Q: The target is the bacterial ATP synthase epsilon chain: MAEAATLTMPIRTPYEVVLDRPVRAARVPTASGQVGLRPRAEPLLLAVEPGLVLVHTDAGPAFAAAAGGLLEGDRERAELLTPFAVVGEQADEVLAALDRALTTPDSELAARRRLGELEDRIVQELRHRPPPARARGGHG

The starting nanobody is: QLQLVESGGGLVQAGGSMRLSCAASYNVIFYWMGWHRQAPGKQRELVAKIYGGRTDYADSVKGRFTISRDNTKNTVYLQMNSLKVEDTAVYYCAAENMYSKTTYWGQGTQVTVSS

The two are predicted to dock like this:
Amino acid sequence: MAEAATLTMPIRTPYEVVLDRPVRAARVPTASGQVGLRPRAEPLLLAVEPGLVLVHTDAGPAFAAAAGGLLEGDRERAELLTPFAVVGEQADEVLAALDRALTTPDSELAARRRLGELEDRIVQELRHRPPPARARGGHG
Amino acid sequence: QLQLVESGGGLVQAGGSMRLSCAASYNVIFYWMGWHRQAPGKQRELVAKIYGGRTDYADSVKGRFTISRDNTKNTVYLQMNSLKVEDTAVYYCAAENMYSKTTYWGQGTQVTVSS
Repeated sequence: MAEAATLTMPIRTPYEVVLDRPVRAARVPTASGQVGLRPRAEPLLLAVEPGLVLVHTDAGPAFAAAAGGLLEGDRERAELLTPFAVVGEQADEVLAALDRALTTPDSELAARRRLGELEDRIVQELRHRPPPARARGGHG
Repeated sequence: QLQLVESGGGLVQAGGSMRLSCAASYNVIFYWMGWHRQAPGKQRELVAKIYGGRTDYADSVKGRFTISRDNTKNTVYLQMNSLKVEDTAVYYCAAENMYSKTTYWGQGTQVTVSS
């Protein structure tokens, strides 16, 4: 039986790594729509929008909810740096946790500031590099 | 990084009850939270663990111990009833994410059951 190719896809926050299992595929939200990630993909740099990240791990499907960030990857590795993320078995639960994190007064300013700082760095990176293939238009 | 702090241990007579608490420094709603114990000269063993509505207990404590959690306080509890001298151990809180390789451990709290 042929062995399925996998990708190392850490999802990293300032406090922890919330995913570090082998991944066969993932889908991440971007301003231009959903972008699929698979092993042996081209090198890429993506601005990830707040929302749901779908992950197909070696133990089955998983759902991450992330507060956006920078995804940098190559053929074997795609690392998401984000100010907040949780991973779990059910999409509605992780999305509810993300929503609470983004709207909780005590953490709201810090989360928004960190996301803004990441967005500024992403914009600087994109201005110094030609854009890769554009995703088709449409948000939402 | 995630820190776990246990409290509630101490000395109790056999047949008595005790409640342990474990406060987490960060949101642990998506972790298997658990209690392990280690008696002198013995290996650390799982006592109980909880994720959402799912629980698992060691056979030696079923019916006597109850694990629970309060996600608004990021705190996990172990209610220990009908304590036996054999329950004497250092009790450790643990947090394990099934999507990560790291298990986080507390420093432990001593439970001593006297006859």

A: Every structure and outcome here is a computed prediction, not a laboratory measurement.

Q: Which binds more strongly, the I29E variant or the starting design?

A: The variant is predicted to, and it becomes the working design. In CDR1, I29 only grazes the target's R100, whereas glutamate forms a salt bridge with it. That charge pairing probably outweighs the loss of binder K101's packing against target D20.

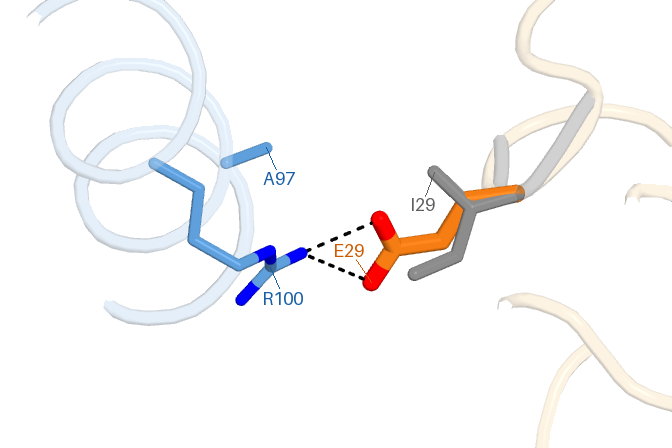
I29E near target A97 and R100, with the old binder overlaid on the new pose, the old side chain gray, the new one orange and target residues blue. The close-ups each come from a single predicted structure, whose polar contacts are dashed; the text follows the consensus of the predictions, so the two can differ.

Q: How does M98Q+T102A affect the favourability of binding?

A: Predicted favourability rises, and both CDR3 changes are kept. The contacts don't explain why: either residue at 98 merely brushes target R21 and E89, and neither residue at 102 makes steady contact.

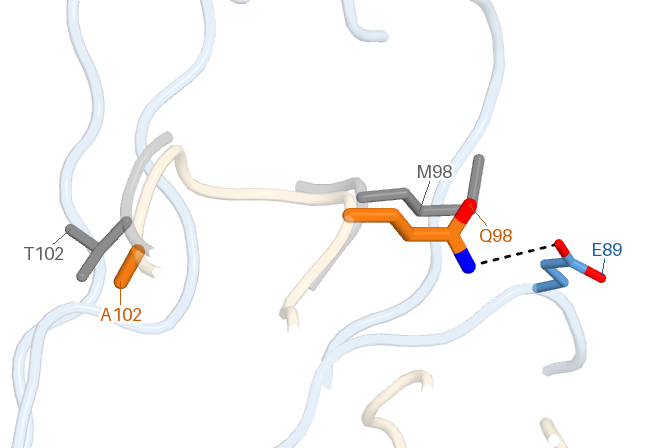
M98Q+T102A, with target E89.

Q: Would F30H tighten or loosen the grip?

A: It loosens the modelled grip greatly, so F30 stays. This CDR1 phenylalanine rests against the target's strand residue V86 and helix residues E93, V94 and A97. Histidine keeps only V86, and is probably too small and polar for this largely nonpolar patch.

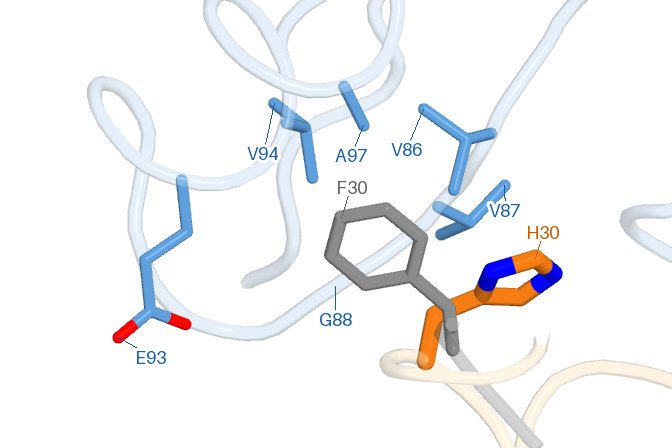
F30H, with target V86, E93, V94 and A97.

Q: True or false: R54K+Y99S outperforms the working design.

A: False, it is predicted to underperform. In CDR2, lysine loses R54's salt bridge to target E89. In CDR3, Y99 lies against target L19, A62, V87 and G88 and shares a backbone hydrogen bond with D20; serine retains only L19. Other contacts shift too, and either change could be responsible.

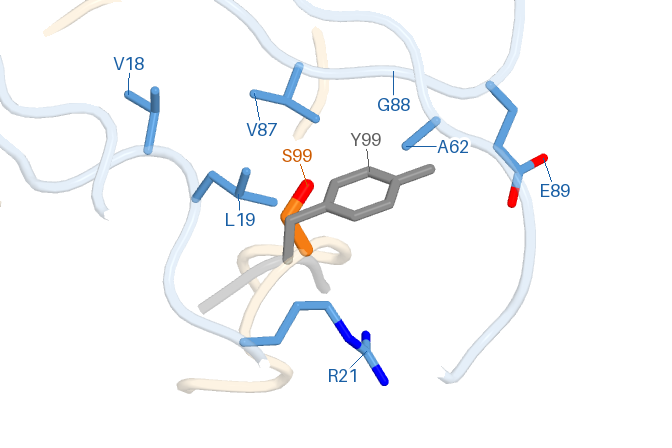
Y99S, with target L19, A62, V87 and G88.

Q: Would Y99F help or hurt?

A: It hurts predicted binding. Phenylalanine preserves the backbone bond and most of the packing, but loses target L19. Tyrosine's hydroxyl may help fill the site or position the ring.

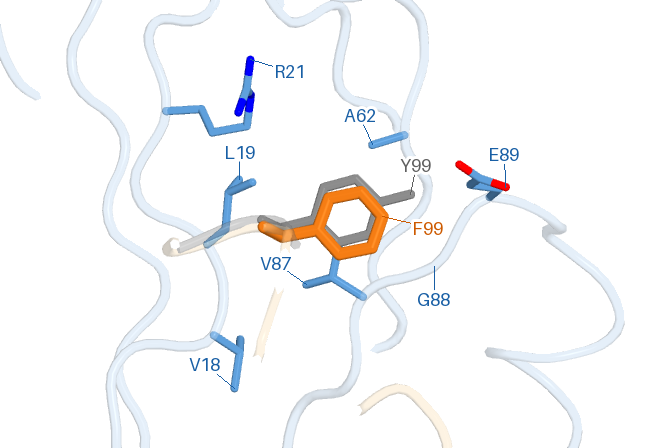
Y99F, with target L19, A62, V87 and G88.

Q: How does E29Y+F30W rank against the working design?

A: The working design is predicted to bind far more strongly. The variant has no reliable placement on the target. Removing the bridge to target R100 and enlarging the ring at binder position 30 could both contribute.

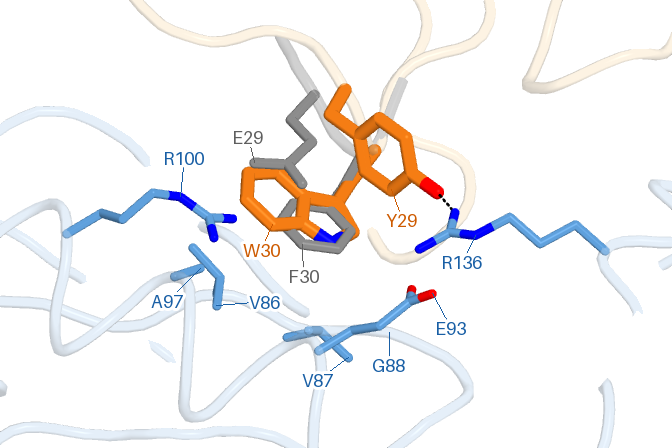
E29Y+F30W, with target V86, E93, A97 and R100.

Q: What does Y31H+Q98W do to the favourability of binding?

A: It is about unchanged in the prediction, so neither change is kept. In CDR1, histidine retains Y31's hydrogen bond to target E16 but loses the packing. W98 settles against target R21 and A59, its backbone bonding to R21. Gains here and elsewhere may offset the loss.

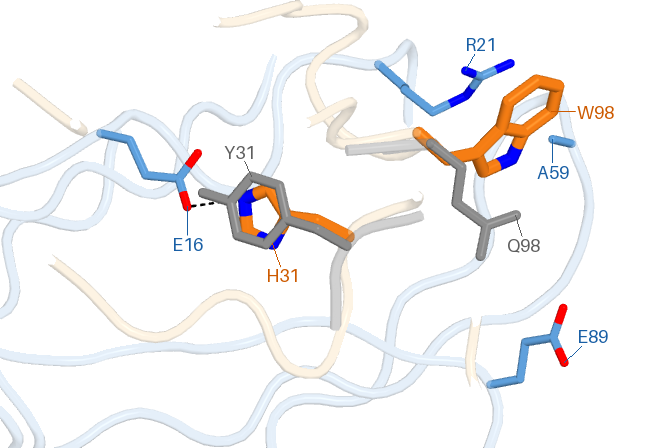
Y31H+Q98W, with target E16, R21 and A59.

Q: Does Q98G tighten or loosen the hold?

A: It loosens the predicted hold, although glycine's backbone gains a hydrogen bond to target R21. The contacts don't account for this; added loop flexibility is one possibility.

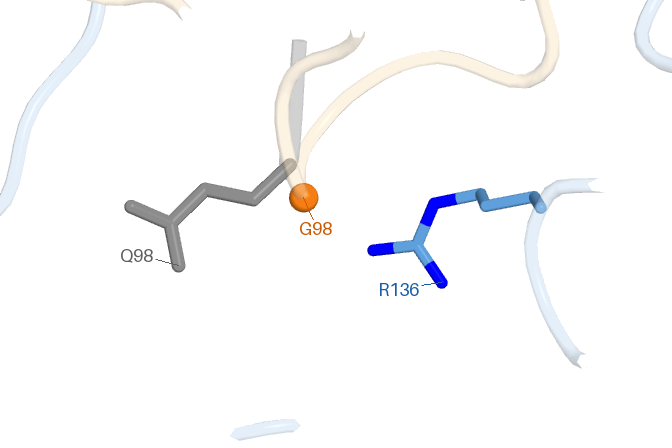
Q98G, with target R136 and the old binder overlaid on the new pose.

Q: True or false: F30Y beats the working design.

A: False, it is predicted to fall far behind, with no dependable binding pose. Tyrosine adds just a hydroxyl, suggesting that the patch around target V86 and V94 has little tolerance for extra polarity or bulk.

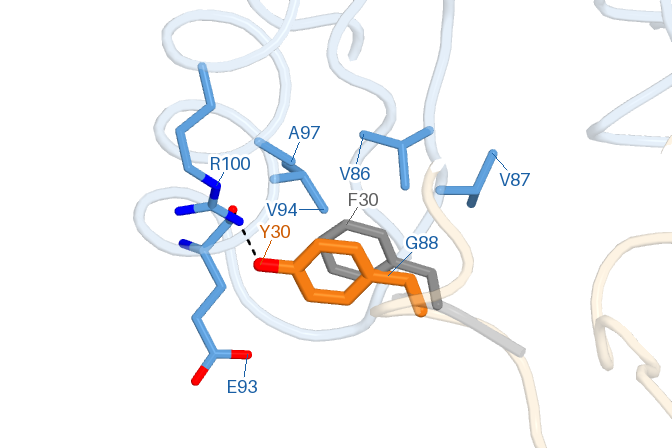
F30Y, with target V86, E93, V94 and A97.

Q: Does N27V+Y31N help or hurt?

A: Neither, really, in the prediction, and the working design stands. In CDR1, valine packs against target F84 and V86, which N27 only skims, while N31 gives up tyrosine's hydrogen bond and packing with target E16. These effects may cancel, though other contacts also move.

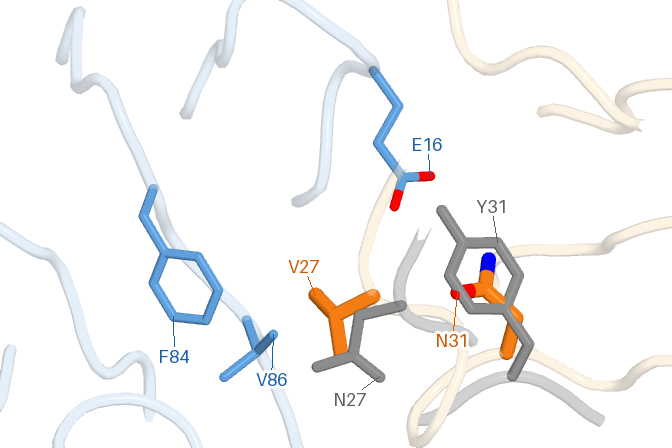
N27V+Y31N, with target E16, F84 and V86.

Q: Which is stronger, N27F+Y31F or the working design?

A: The working design is predicted to be stronger. F27 reaches target F84, V86 and A97, while F31 still rests on target E16 but cannot hydrogen-bond to it. The missing bond may matter, but a cost from the bulkier residue 27 cannot be excluded.

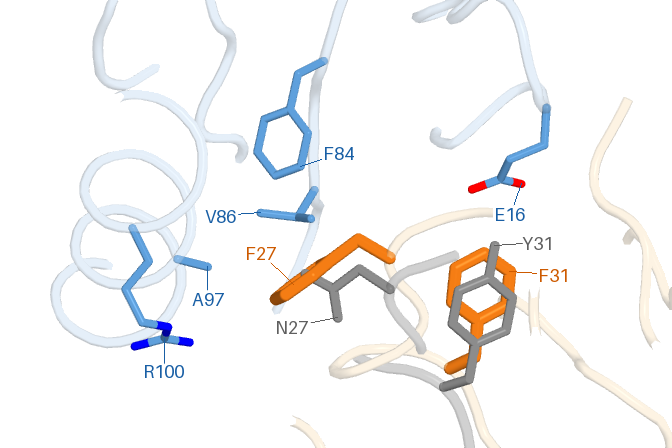
N27F+Y31F, with target E16, F84, V86 and A97.

Q: How does binding favourability respond to N97E?

A: Computed favourability drops sharply, and no trustworthy pose emerges. In CDR3, N97 hydrogen-bonds to the backbone of target V18. Glutamate is longer, lacks the amide's donor group and would bring negative charge near target E16, any of which might disrupt the fit.

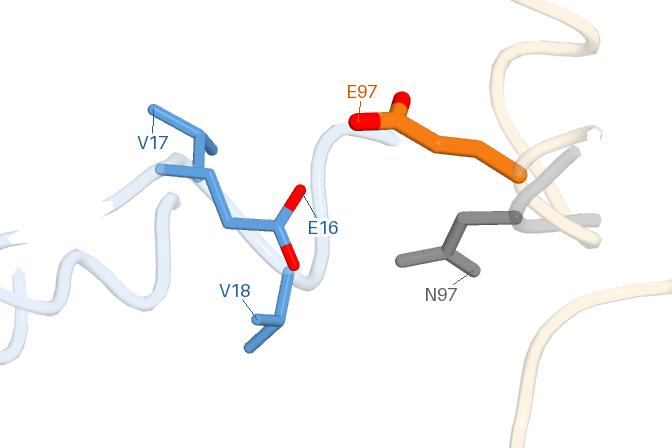
N97E overlaid on the earlier design's pose, with target E16, V17 and V18.

Q: Would Y99L make the grip tighter or looser?

A: Much looser, by prediction, and the variant cannot be placed with confidence. Leucine is hydrophobic, but it probably cannot reproduce the flat ring's fit against target L19, A62, V87 and G88.

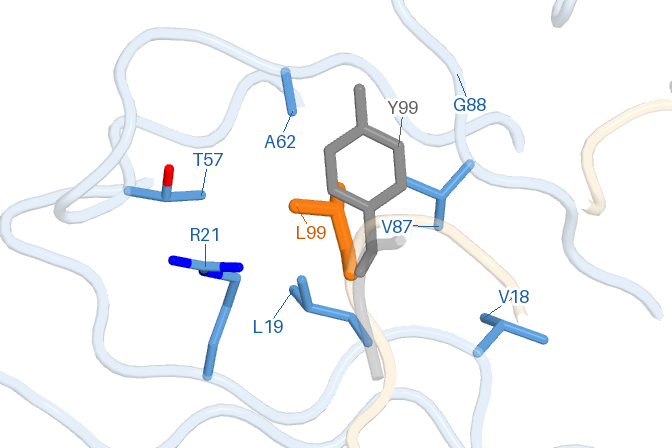
Y99L, with target L19, A62, V87 and G88.

Q: True or false: R54H+Q98D outperforms the working design.

A: False, it is expected to bind less well. Histidine loses the salt bridge to target E89, while D98 gains a backbone hydrogen bond to target R21. The lost bridge is a plausible cause, but neither change appears alone.

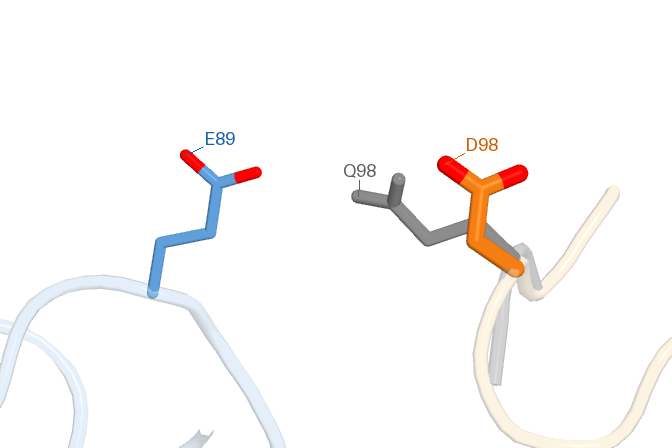
Q98D, with target E89.

Q: Would E29Y alone help or hurt?

A: It hurts the modelled interaction. Tyrosine packs against target E93 and hydrogen-bonds to it, but gives up the salt bridge with target R100. The charge pair seems to be worth more.

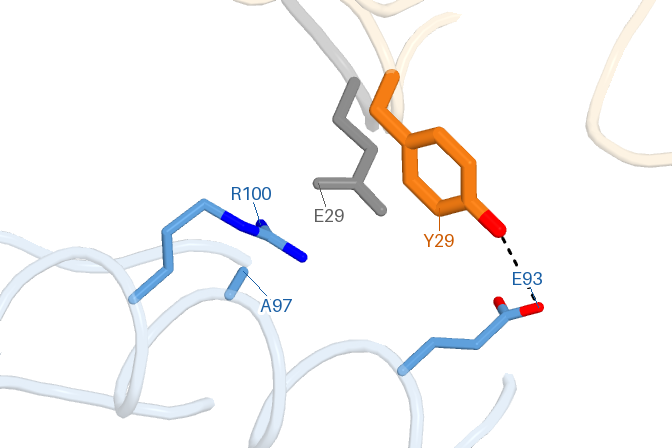
E29Y, with target E93, A97 and R100.

Q: Rank Y104W against the working design: which binds more strongly?

A: The variant is predicted to be stronger, so Y104W joins the working design. This CDR3 position trades a hydrogen bond to target E16 for packing against it. Binder N97 gains a hydrogen bond to E16, and binder Y51 now leans on target E89. The benefit may come from the broader ring, these adjustments or both.

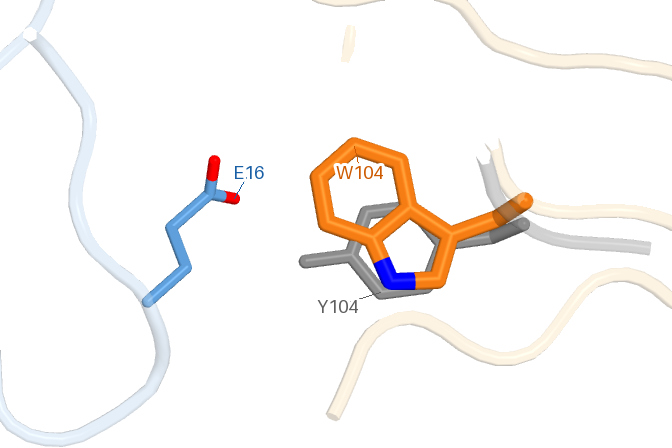
Y104W, with target E16.

Q: How does E29Y+Y31R affect the favourability of binding?

A: Predicted favourability falls steeply, even though R31 forms a salt bridge with target E16. Y29 again exchanges target R100 for E93, Y31's ring packing disappears, and binder Y51 leaves target E89. The new bridge apparently cannot cover those losses.

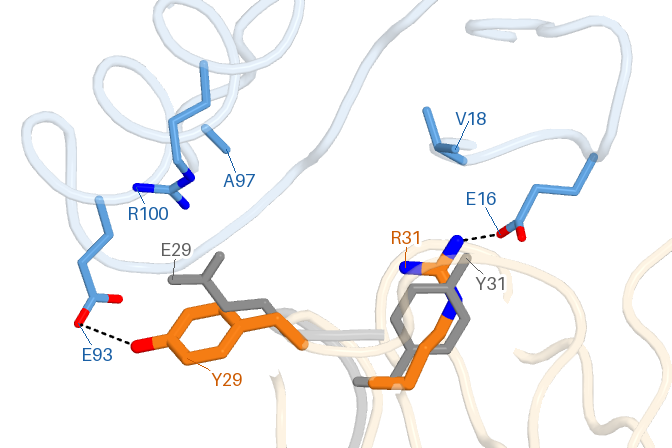
E29Y+Y31R, with target E16, E93 and R100.

Q: Does Q98K tighten or loosen the grip?

A: It loosens the predicted grip greatly. Lysine keeps the backbone hydrogen bond to target R21 that Q98 makes in the current working design, and adds a salt bridge to target E89. However, binder Y51 loses its contact with E89, and binder N97 its bond to target E16, so lysine may unsettle its neighbours.

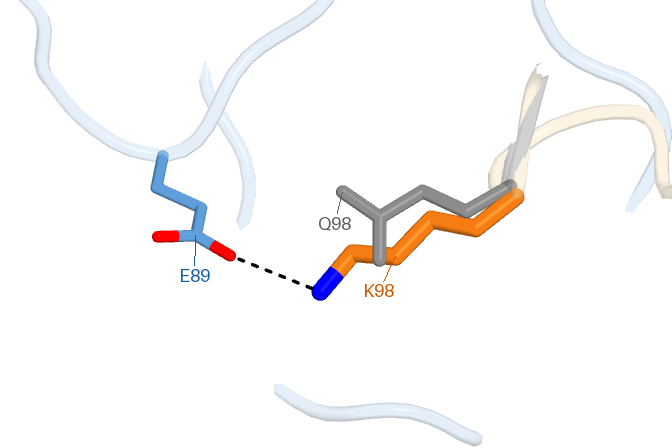
Q98K, with target E89.

Q: Which design is best overall?

A: The one carrying I29E+M98Q+T102A+Y104W. It has a confidently modelled interface and is predicted to bind far better than the start: QLQLVESGGGLVQAGGSMRLSCAASYNVEFYWMGWHRQAPGKQRELVAKIYGGRTDYADSVKGRFTISRDNTKNTVYLQMNSLKVEDTAVYYCAAENQYSKATWWGQGTQVTVSS

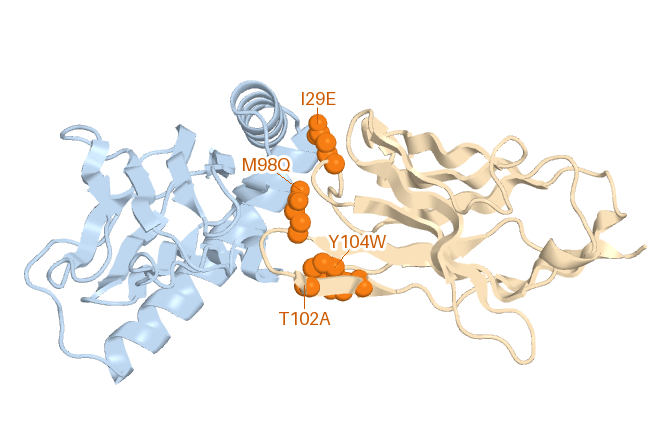
The whole final complex, with the target pale blue, the binder pale orange and side chains that differ from the start as orange spheres.

Q: What does this target want from a binder?

A: The predictions favor two closely fitted aromatic residues: F30 against target V86, E93, V94 and A97, and Y99 against target L19, A62, V87 and G88. Even near relatives fare worse at both positions.

Around them, they favor glutamate at 29 to pair with target R100, asparagine at 97 to bond with target E16 and the V18 backbone, and tryptophan at 104 to pack against E16. Arginine at 54, bridging to target E89, looks useful, though that evidence comes only from paired changes. Tyrosine at 31 suits E16, but some paired replacements tie with it.

At binder position 98, they prefer glutamine to glycine or lysine. They also argue against glutamate at 97, and against adding a salt bridge at the expense of existing packing and hydrogen bonds.